# Mutating a minibinder against a putative pyridoxamine 5'-phosphate oxidase domain

The target was a pyridoxamine 5'-phosphate oxidase putative domain-containing protein from Actinomycetota.

Target sequence: MSVKVTSGDLKKRLDEYGNSAFVVTVDAGFKIKVVNSSIFLEGAFLICTPGQGTLSNLKHNRSVTLIFQPHTEGGFSMIIDGDGEVLDPEEGTIKISFINGVLHRPA

Starting binder: DLDFYLDNARVLYYLESEDDDGDGTYYLAIVKYKPKYNPKYPYNLAIIDSNSGAEAEVASFSSLDDLLEFVKEKLQISLDNFEKVDYDD

Predicted structure:
């Protein structure tokens, strides 16, 4: 079961789900990086500091997937796709431009 | 080491994420639930904490093919990128 999430929904959905999400990236060699990170909405962008492994993956693949767990067991996960861009290489901070979002119910 | 023995499910495939020191942090796992616990959507994509074993459900599917299509679309990885869990049965 999927419900579309738009960029206009982001503030409301972050308020509902909280600001903690899994930040998932994959490099050109298909090495996955999963980091649980705090996600902040600034203007139209999502900001987080997932660390150097995530920044390394973004050098070859800009795609970032954010996964917010459901509020309750059997509820909807929120899954956001975006393009990631290094904002602060020393601190490991990235800026994520929203592309697509869905609420998806796990069984 | 990767014997995530779940009473209701089996981990079929996994990928391990590591921190900067090379220590495992999370698994991205493809999990199949036993039919009586999830007859409609037995295939689940999950993130499993490597230290605690706690499972965070990401998405559920009626078939493995649907799950693999989701993983390819969202994460740009294919089944060949996963490690397969070998069960004796």
């Amino acid at each position: 079961m999927s419900v579309k999430v738009t960029s206009g929904d982001l503030k409301k959905r972050l308020d509902e789900y909280g600001n903690s999400a899994f930040v998932v990236t994959v490099d050109a060699g298909f090495k996955i990086k999963v980091v649980n990170s705090s996600i902040f909405l600034e203007g139209a962008f999502l900001i987080c500091t997932p660390g150097q492994g995530t920044l390394s993956n973004l050098k070859h693949n800009r795609s970032v997937t954010l996964i917010f767990q459901p509020h309750t067991e059997g509820g909807f996960s929120m899954i956001i796709d975006g393009d990631g861009e290094v904002l602060d290489p020393e601190e490991g901070t990235i800026k994520i431009s929203f592309i697509n979002g869905v609420l998806h119910r796990p069984a | 080491d990767l014997d995530f023995y779940l009473d209701n499910a089996r981990v079929l495939y996994y990928l391990e994420s590591e921190d900067d020191d090379g220590d495992g942090t999370y698994y991205l796992a493809i999990v199949k639930y036993k039919p009586k616990y999830n007859p409609k959507y037995p295939y689940n994509l999950a993130i499993i904490d490597s230290n605690s074993g706690a499972e965070a459900e990401v998405a559920s599917f009626s078939s493995l093919d649907d799950l693999l299509e989701f993983v390819k679309e969202k994460l740009q990885i294919s089944l060949d990128n996963f490690e397969k869990v070998d069960y004796d049965d």

All structures and binding changes described here came from computation, not measurement.

## Step 1: I77V

I77V seemed inconsequential for predicted binding, so the starting design remained the reference, the best design so far. The binder's Ile77, in a loop, had rested against target Val26 and Phe30. Valine, one carbon smaller, only grazed them, suggesting that a snug fit here mattered little.

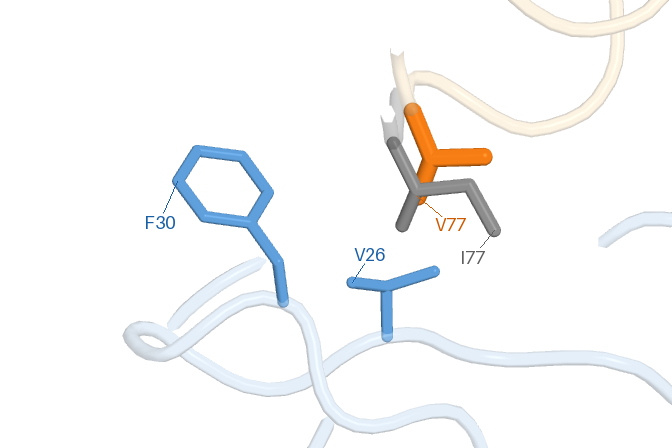
I77V near target Val26 and Phe30, with the old side chain in gray, the new one in orange and target residues in blue. Only one of the repeated predictions is pictured each time, with dashes for its possible hydrogen bonds; some don't hold up in repeat predictions, and the text doesn't count them.

## Step 2: E16F

Predicted affinity for E16F fell far below the reference. The binder's Glu16, on strand 1, had only brushed target Ile32, yet the phenylalanine variant could not be placed on the target with confidence. So slight a contact did not explain the loss.

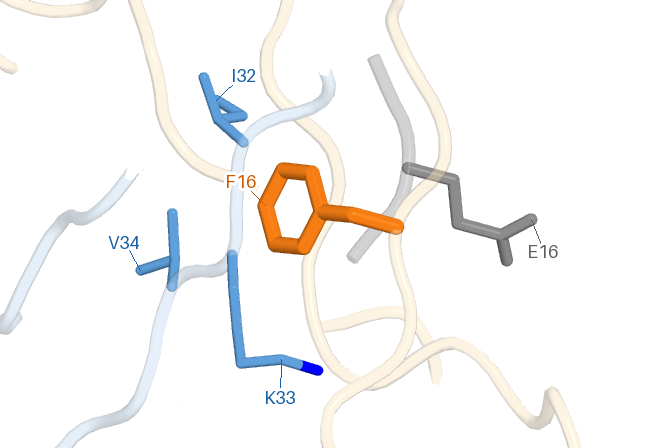
E16F beside target Ile32, Lys33 and Val34.

## Step 3: L75G

When L75G was introduced, predicted binding held steady and the reference stayed. The binder's Leu75, in the helix, had lain against target Val24 and Thr65, whereas glycine just skimmed Val26, Phe30 and Asn61. Binder Lys74 lost its backbone hydrogen bond to target Thr65, while binder Asp20 gained a salt bridge to target Lys33, which may have compensated.

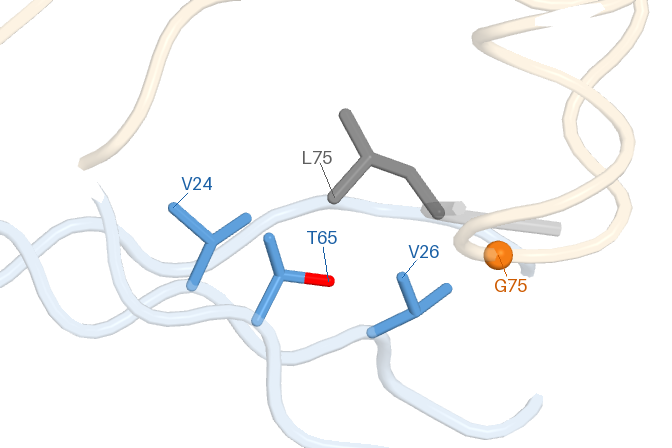
L75G with target Val24, Val26 and Thr65.

## Step 4: A59L

The A59L variant's computed binding was on par with the reference, and it was not kept. On binder strand 4, leucine retained alanine's contact with target His104 and also reached Ile79. However, neighboring binder Val58 lost its hold on target Ile67 and Ser77. The larger side chain apparently traded one set of contacts for another.

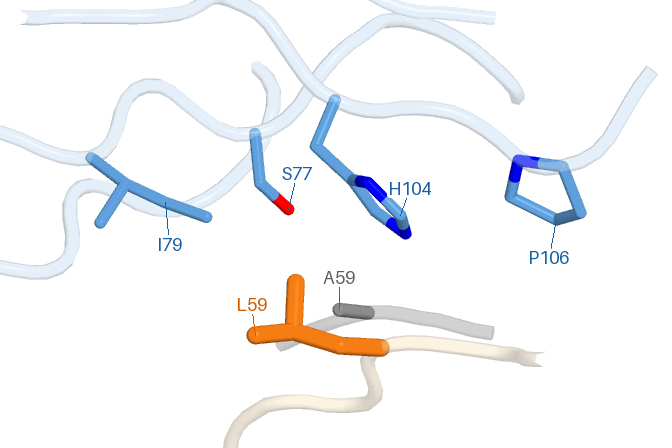
A59L among target Ser77, Ile79, His104 and Pro106.

## Step 5: S17E, E57A and V58L

With S17E, E57A and V58L applied, predicted binding was greatly reduced, and no reliable bound arrangement emerged. On strand 1, the binder's Ser17 had nestled against target Lys33 and Val34, hydrogen-bonding to the latter's backbone. On strand 4, binder Glu57 had sat near the like-charged target Glu73, and binder Val58 against target Ile67. Larger residues at 17 or 58 might have crowded the interface, but no single mutation could be blamed.

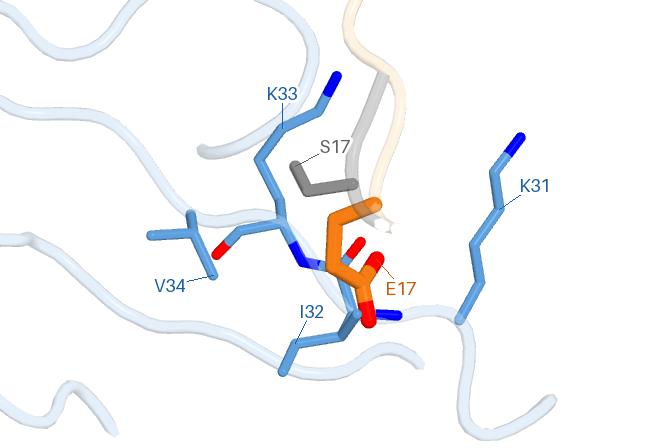
S17E, overlaid on the earlier design's pose, with target Lys31, Ile32, Lys33 and Val34.

## Step 6: L28I, F70G and I77M

The L28I, F70G and I77M variant was predicted to bind worse and was dropped. Binder Ile28, on strand 2, kept leucine's contact with target Ile32 and added Val34, while binder Met77 still met target Val26 and Phe30. Glycine at helix position 70 gave up phenylalanine's contact with target Ile79. Losing that ring, and with it helix stability, was a plausible but untested cause.

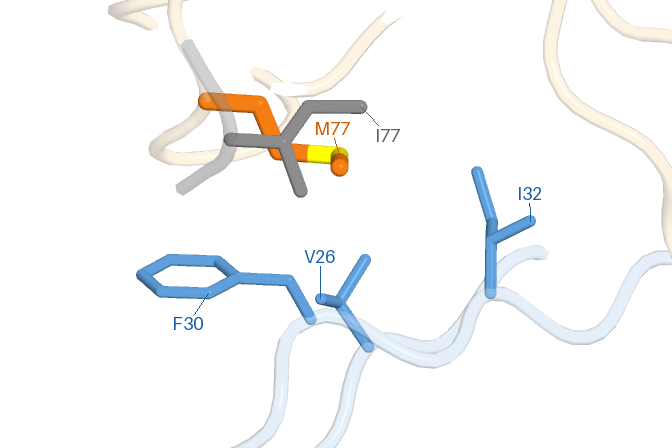
I77M near target Val26, Phe30 and Ile32.

## Step 7: L15Y, A59S and L75Q

Together, L15Y, A59S and L75Q seemed highly unfavorable to predicted binding. The binder's Leu15, on strand 1, had touched target Ile32, its Ala59 had touched target His104, and its Leu75 had covered target Val24 and Thr65. The variant's placement was too uncertain to read. All three replacements added polar groups, which are costly to bury without partners, but their effects could not be separated.

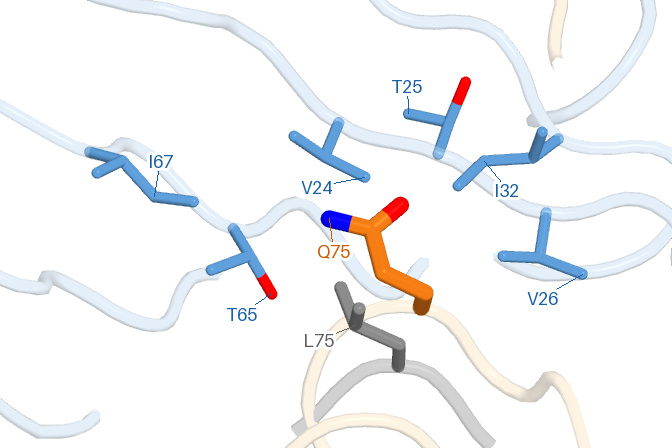
L75Q, overlaid on the earlier design's pose, with target Val24, Thr25, Val26, Ile32, Thr65 and Ile67.

## Step 8: Y41F

Predicted affinity for Y41F showed no real departure from the reference, which stayed. The binder's Tyr41, in a loop, had leaned on target Ala107, and phenylalanine met both Pro106 and Ala107. The hydroxyl therefore looked dispensable.

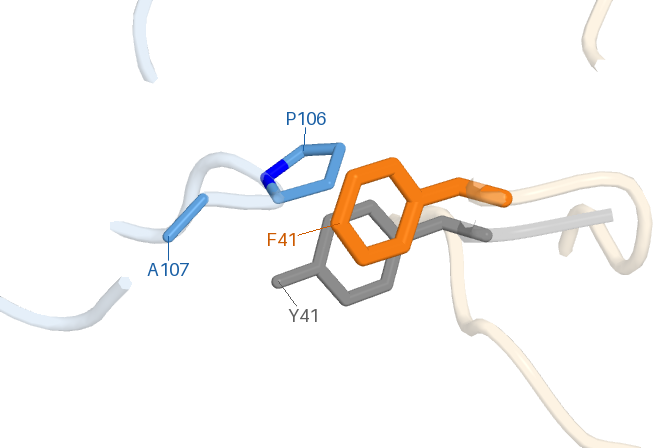
Y41F beside target Pro106 and Ala107.

## Step 9: I47Y, A56Y and L75I

When I47Y, A56Y and L75I were introduced, predicted binding declined steeply, leaving no trustworthy model of the complex. The binder's Ile47 (strand 3) and Ala56 (strand 4) had both pressed on target Phe22, and on Val34 and Gln69 respectively. Two tyrosines may have overfilled that space, although the simultaneous change to binder Leu75, over target Val24 and Thr65, left this uncertain.

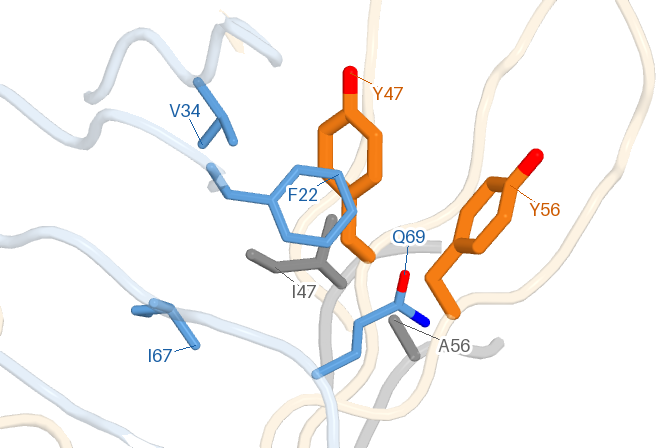
I47Y and A56Y with target Phe22, Val34, Ile67 and Gln69.

## Step 10: V58N

The V58N variant's computed binding was much weaker than that of the reference. The binder's Val58 had set its side chain against target Ile67 while its backbone hydrogen-bonded to target Ser77. With asparagine, the binder found no convincing position. A polar amide probably suited this hydrophobic spot poorly, and asparagine also favors strands less than valine does.

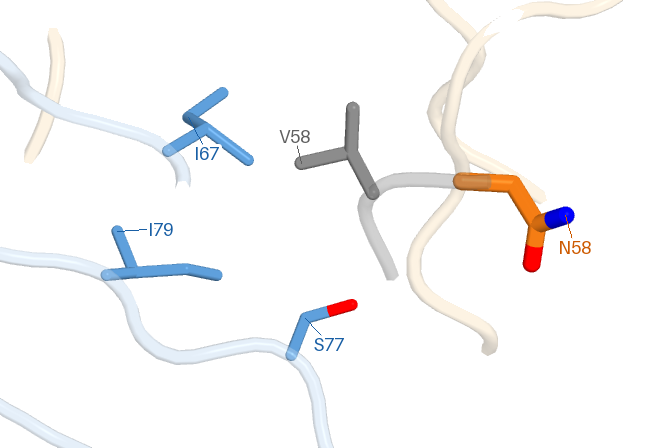
V58N near target Ile67, Ser77 and Ile79.

## Step 11: Y26F

With Y26F applied, predicted binding was reduced. At this position on binder strand 2, both rings lay against target Phe22 and Val34. The contacts did not explain the decline, but the hydroxyl, the only chemical difference, apparently contributed something.

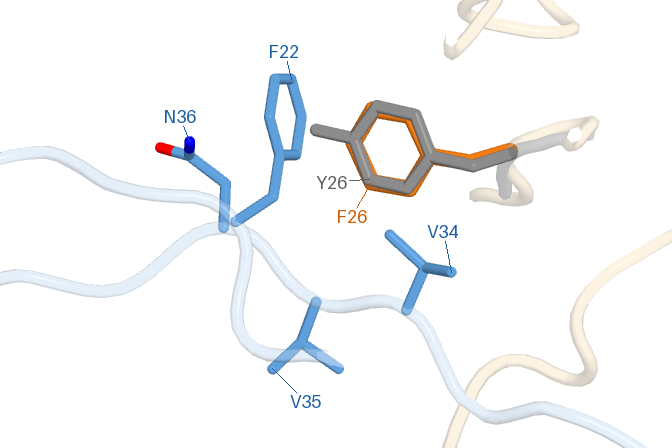
Y26F with target Phe22, Val34, Val35 and Asn36.

## Step 12: V58S

The V58S variant was dropped, with far worse predicted binding. Like asparagine, serine at binder position 58 left the bound arrangement unresolved. Both could in principle have kept the backbone hydrogen bond to target Ser77, so the likelier loss was valine's nonpolar, strand-favoring side chain against target Ile67.

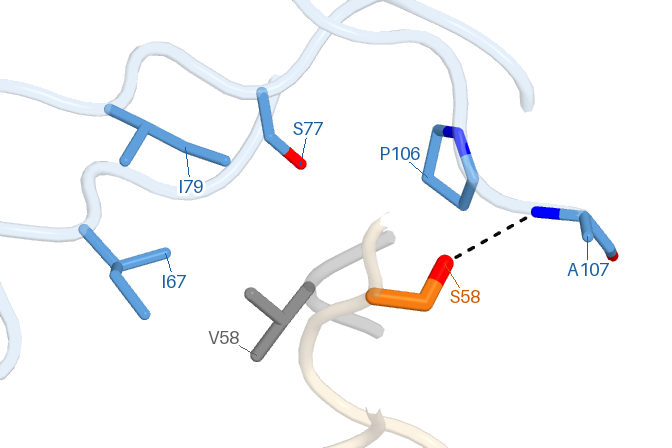
V58S with target Ile67, Ser77, Ile79, Pro106 and Ala107.

## Step 13: E57D

E57D seemed favorable to predicted binding, and this variant became the reference. The binder's Glu57 had held its negative charge near target Glu73. The shorter aspartate settled against target Pro106 instead, probably easing the repulsion.

Binder Ser60 gained a backbone-to-backbone hydrogen bond with target Arg105, and binder Asp20 gained a salt bridge to target Lys33 and a hydrogen bond to the Gly53 backbone. These gains apparently outweighed some lost packing on target Ile32, Val34 and Ala107.

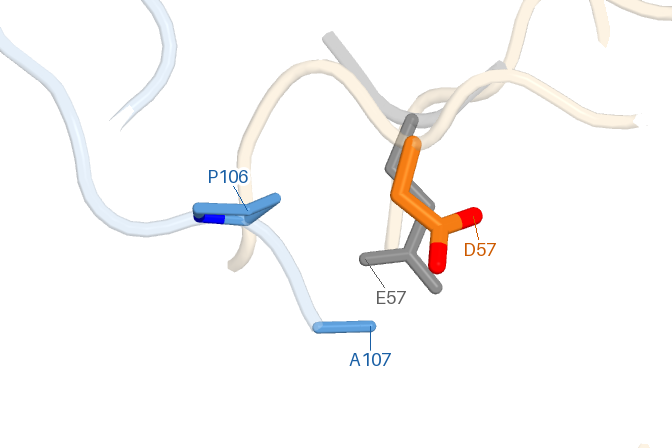
E57D beside target Pro106 and Ala107.

## Step 14: Y5E, L15Q and L75I

Predicted affinity for Y5E, L15Q and L75I together matched the new reference, so they were not kept. Binder loop position 5 had no lasting target contact with either residue. Binder Gln15 preserved leucine's contact with target Ile32 and added a hydrogen bond to its backbone. Binder Ile75 sat loosely where leucine had met target Val24, Ile32 and Thr65, and binder Ser60 lost its bonds to target Arg105. Gains and losses may have cancelled.

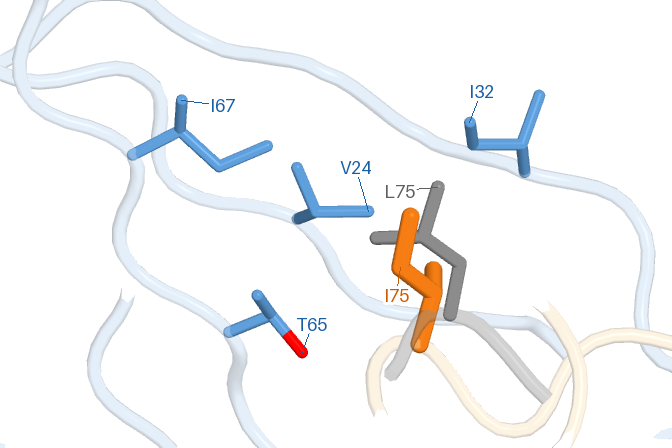
L75I with target Val24, Ile32, Thr65 and Ile67.

## Step 15: N44L, E55H and F61A

When N44L, E55H and F61A were introduced, predicted binding fell sharply. Binder Asn44, on strand 3, had only grazed target Pro106 and Ala107, and leucine made no stable contact. On strand 4, binder His55 brushed target Gln69 as glutamate had, but binder Ala61 lost phenylalanine's packing against target His104. Binder Ser60 also lost its backbone pairing with target Arg105. Removing the ring was the most visible change, though it was never tested alone.

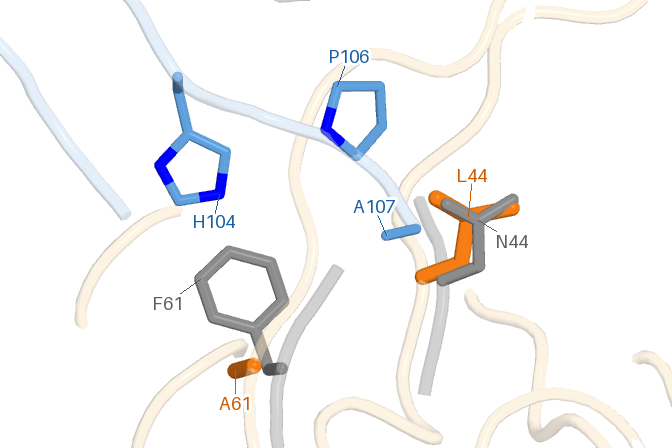
N44L and F61A near target His104, Pro106 and Ala107.

## Step 16: E55D

The E55D variant's computed binding was weaker than that of the reference. The binder's Glu55 had just reached target Gln69, and aspartate did not. Although binder Tyr41 gained contacts with target Pro106 and Ala107, the binder lost its salt bridge to target Lys33 and its hydrogen bonds to target Arg105. The cost may thus have come from a shift in how the binder sat.

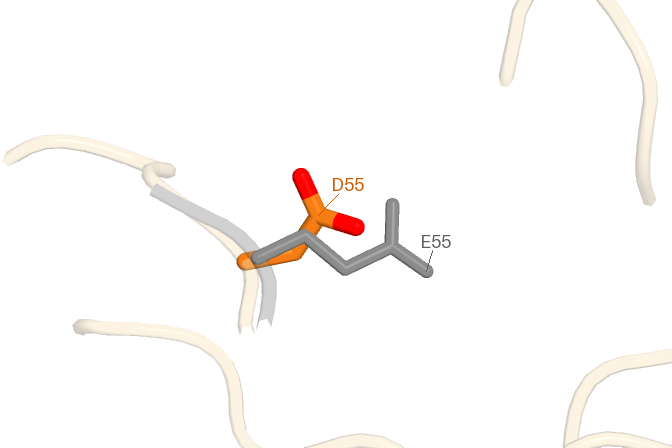
E55D, with no target residue near enough to draw.

## Step 17: D7E, L15Q and I77V

With D7E, L15Q and I77V applied, predicted binding was enhanced, and all three joined E57D in the reference. Binder loop position 7 stayed clear of the target. Binder Gln15 kept leucine's packing on target Ile32 and hydrogen-bonded to the backbones of target Phe30 and Ile32, a job suited to an amide. Binder Val77 touched both residues, where isoleucine in the preceding reference had met only Ile32. Binder Leu28, Ile47 and Val58 also picked up target Ile32, Val34 and Ile79, respectively.

No mutation could take sole credit: I77V alone had been neutral in the starting design, and L15Q had been part of a neutral combination.

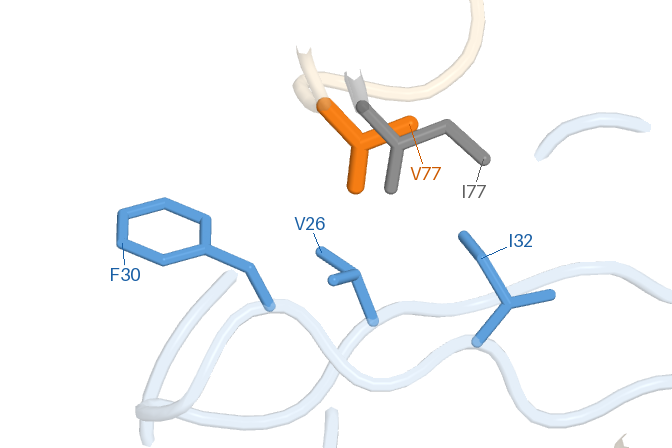
I77V with target Val26, Phe30 and Ile32.

## Step 18: L28R, F70Y and L75Y

The L28R, F70Y and L75Y variant was predicted to bind far worse and was dropped. The binder's Leu28 had contacted target Ile32, its Phe70 had met target Ile79 and His104, and its Leu75 had covered target Val24 and Thr65. No dependable complex emerged. Charge, polar groups and extra bulk probably fitted this largely nonpolar surface poorly, though their shares were unknown.

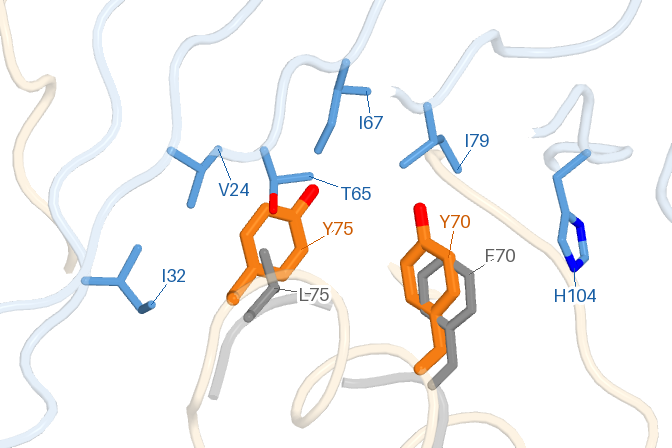
L75Y and F70Y, overlaid on the earlier design's pose, with target Val24, Ile32, Thr65, Ile67, Ile79 and His104.

## Step 19: Q15Y, D19Q and D57V

Q15Y, D19Q and D57V together seemed very unfavorable to predicted binding, and the reference stood. Binder Tyr15 kept glutamine's hydrogen bond to the target Ile32 backbone but lost the one to Phe30. Binder Gln19, in a loop, only skirted the target near Lys33, much like aspartate. Binder Val57 lost aspartate's packing on target Pro106 and Ala107 and its backbone bond to Ser77, while binder Ser60 let go of target Arg105. Both strands 1 and 4 lost hydrogen bonds, so the cause remained ambiguous.

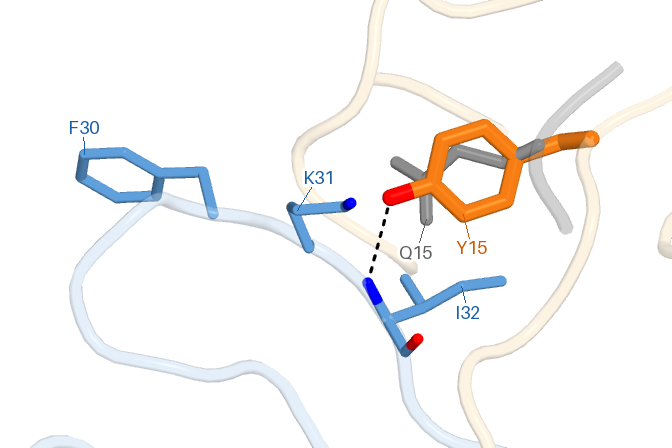
Q15Y beside target Phe30, Lys31 and Ile32.

## The final design

The best design came from step 17 and carried D7E, L15Q, E57D and I77V. It was predicted to bind far better than the start, with a confidently modelled interface.

Final binder: DLDFYLENARVLYYQESEDDDGDGTYYLAIVKYKPKYNPKYPYNLAIIDSNSGAEADVASFSSLDDLLEFVKEKLQVSLDNFEKVDYDD

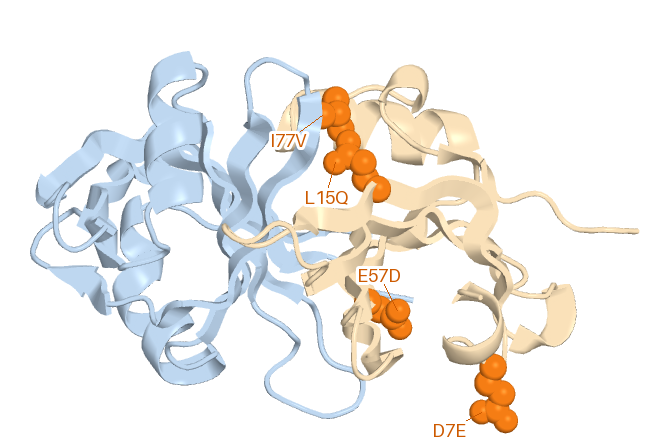
The final complex, with the target in pale blue, the binder in pale orange and side chains differing from the start as orange spheres.

## What this target wants from a binder

The predictions favored a nonpolar center flanked by hydrogen bonds to the target's backbone. Binder Tyr26, Leu28, Ile47 and Ala56 covered target Phe22, Ile32 and Val34, with tyrosine preferred to phenylalanine at 26. Binder Val58, against target Ile67 and Ile79, was the clearest case for a hydrophobic side chain. Binder Phe61 and Phe70 supplied rings against target His104, although the evidence for keeping them came from combined mutations.

On one flank, the favored design used binder Gln15 and the small Ser17 to bond to the backbone of target Phe30, Ile32 and Val34, with acidic binder Glu18 and Asp20 meeting target Lys31 and Lys33. On the other, it used the short Asp57 beside target Pro106, and Ser60 paired with target Arg105.

Binder positions 41, 59, 75 and 77 tolerated the single mutations tried. The predictions argued against polar residues at binder position 58, phenylalanine at 16, aspartate at 55, an acid reaching toward target Glu73, and several bulky or polar replacements at once in the nonpolar center.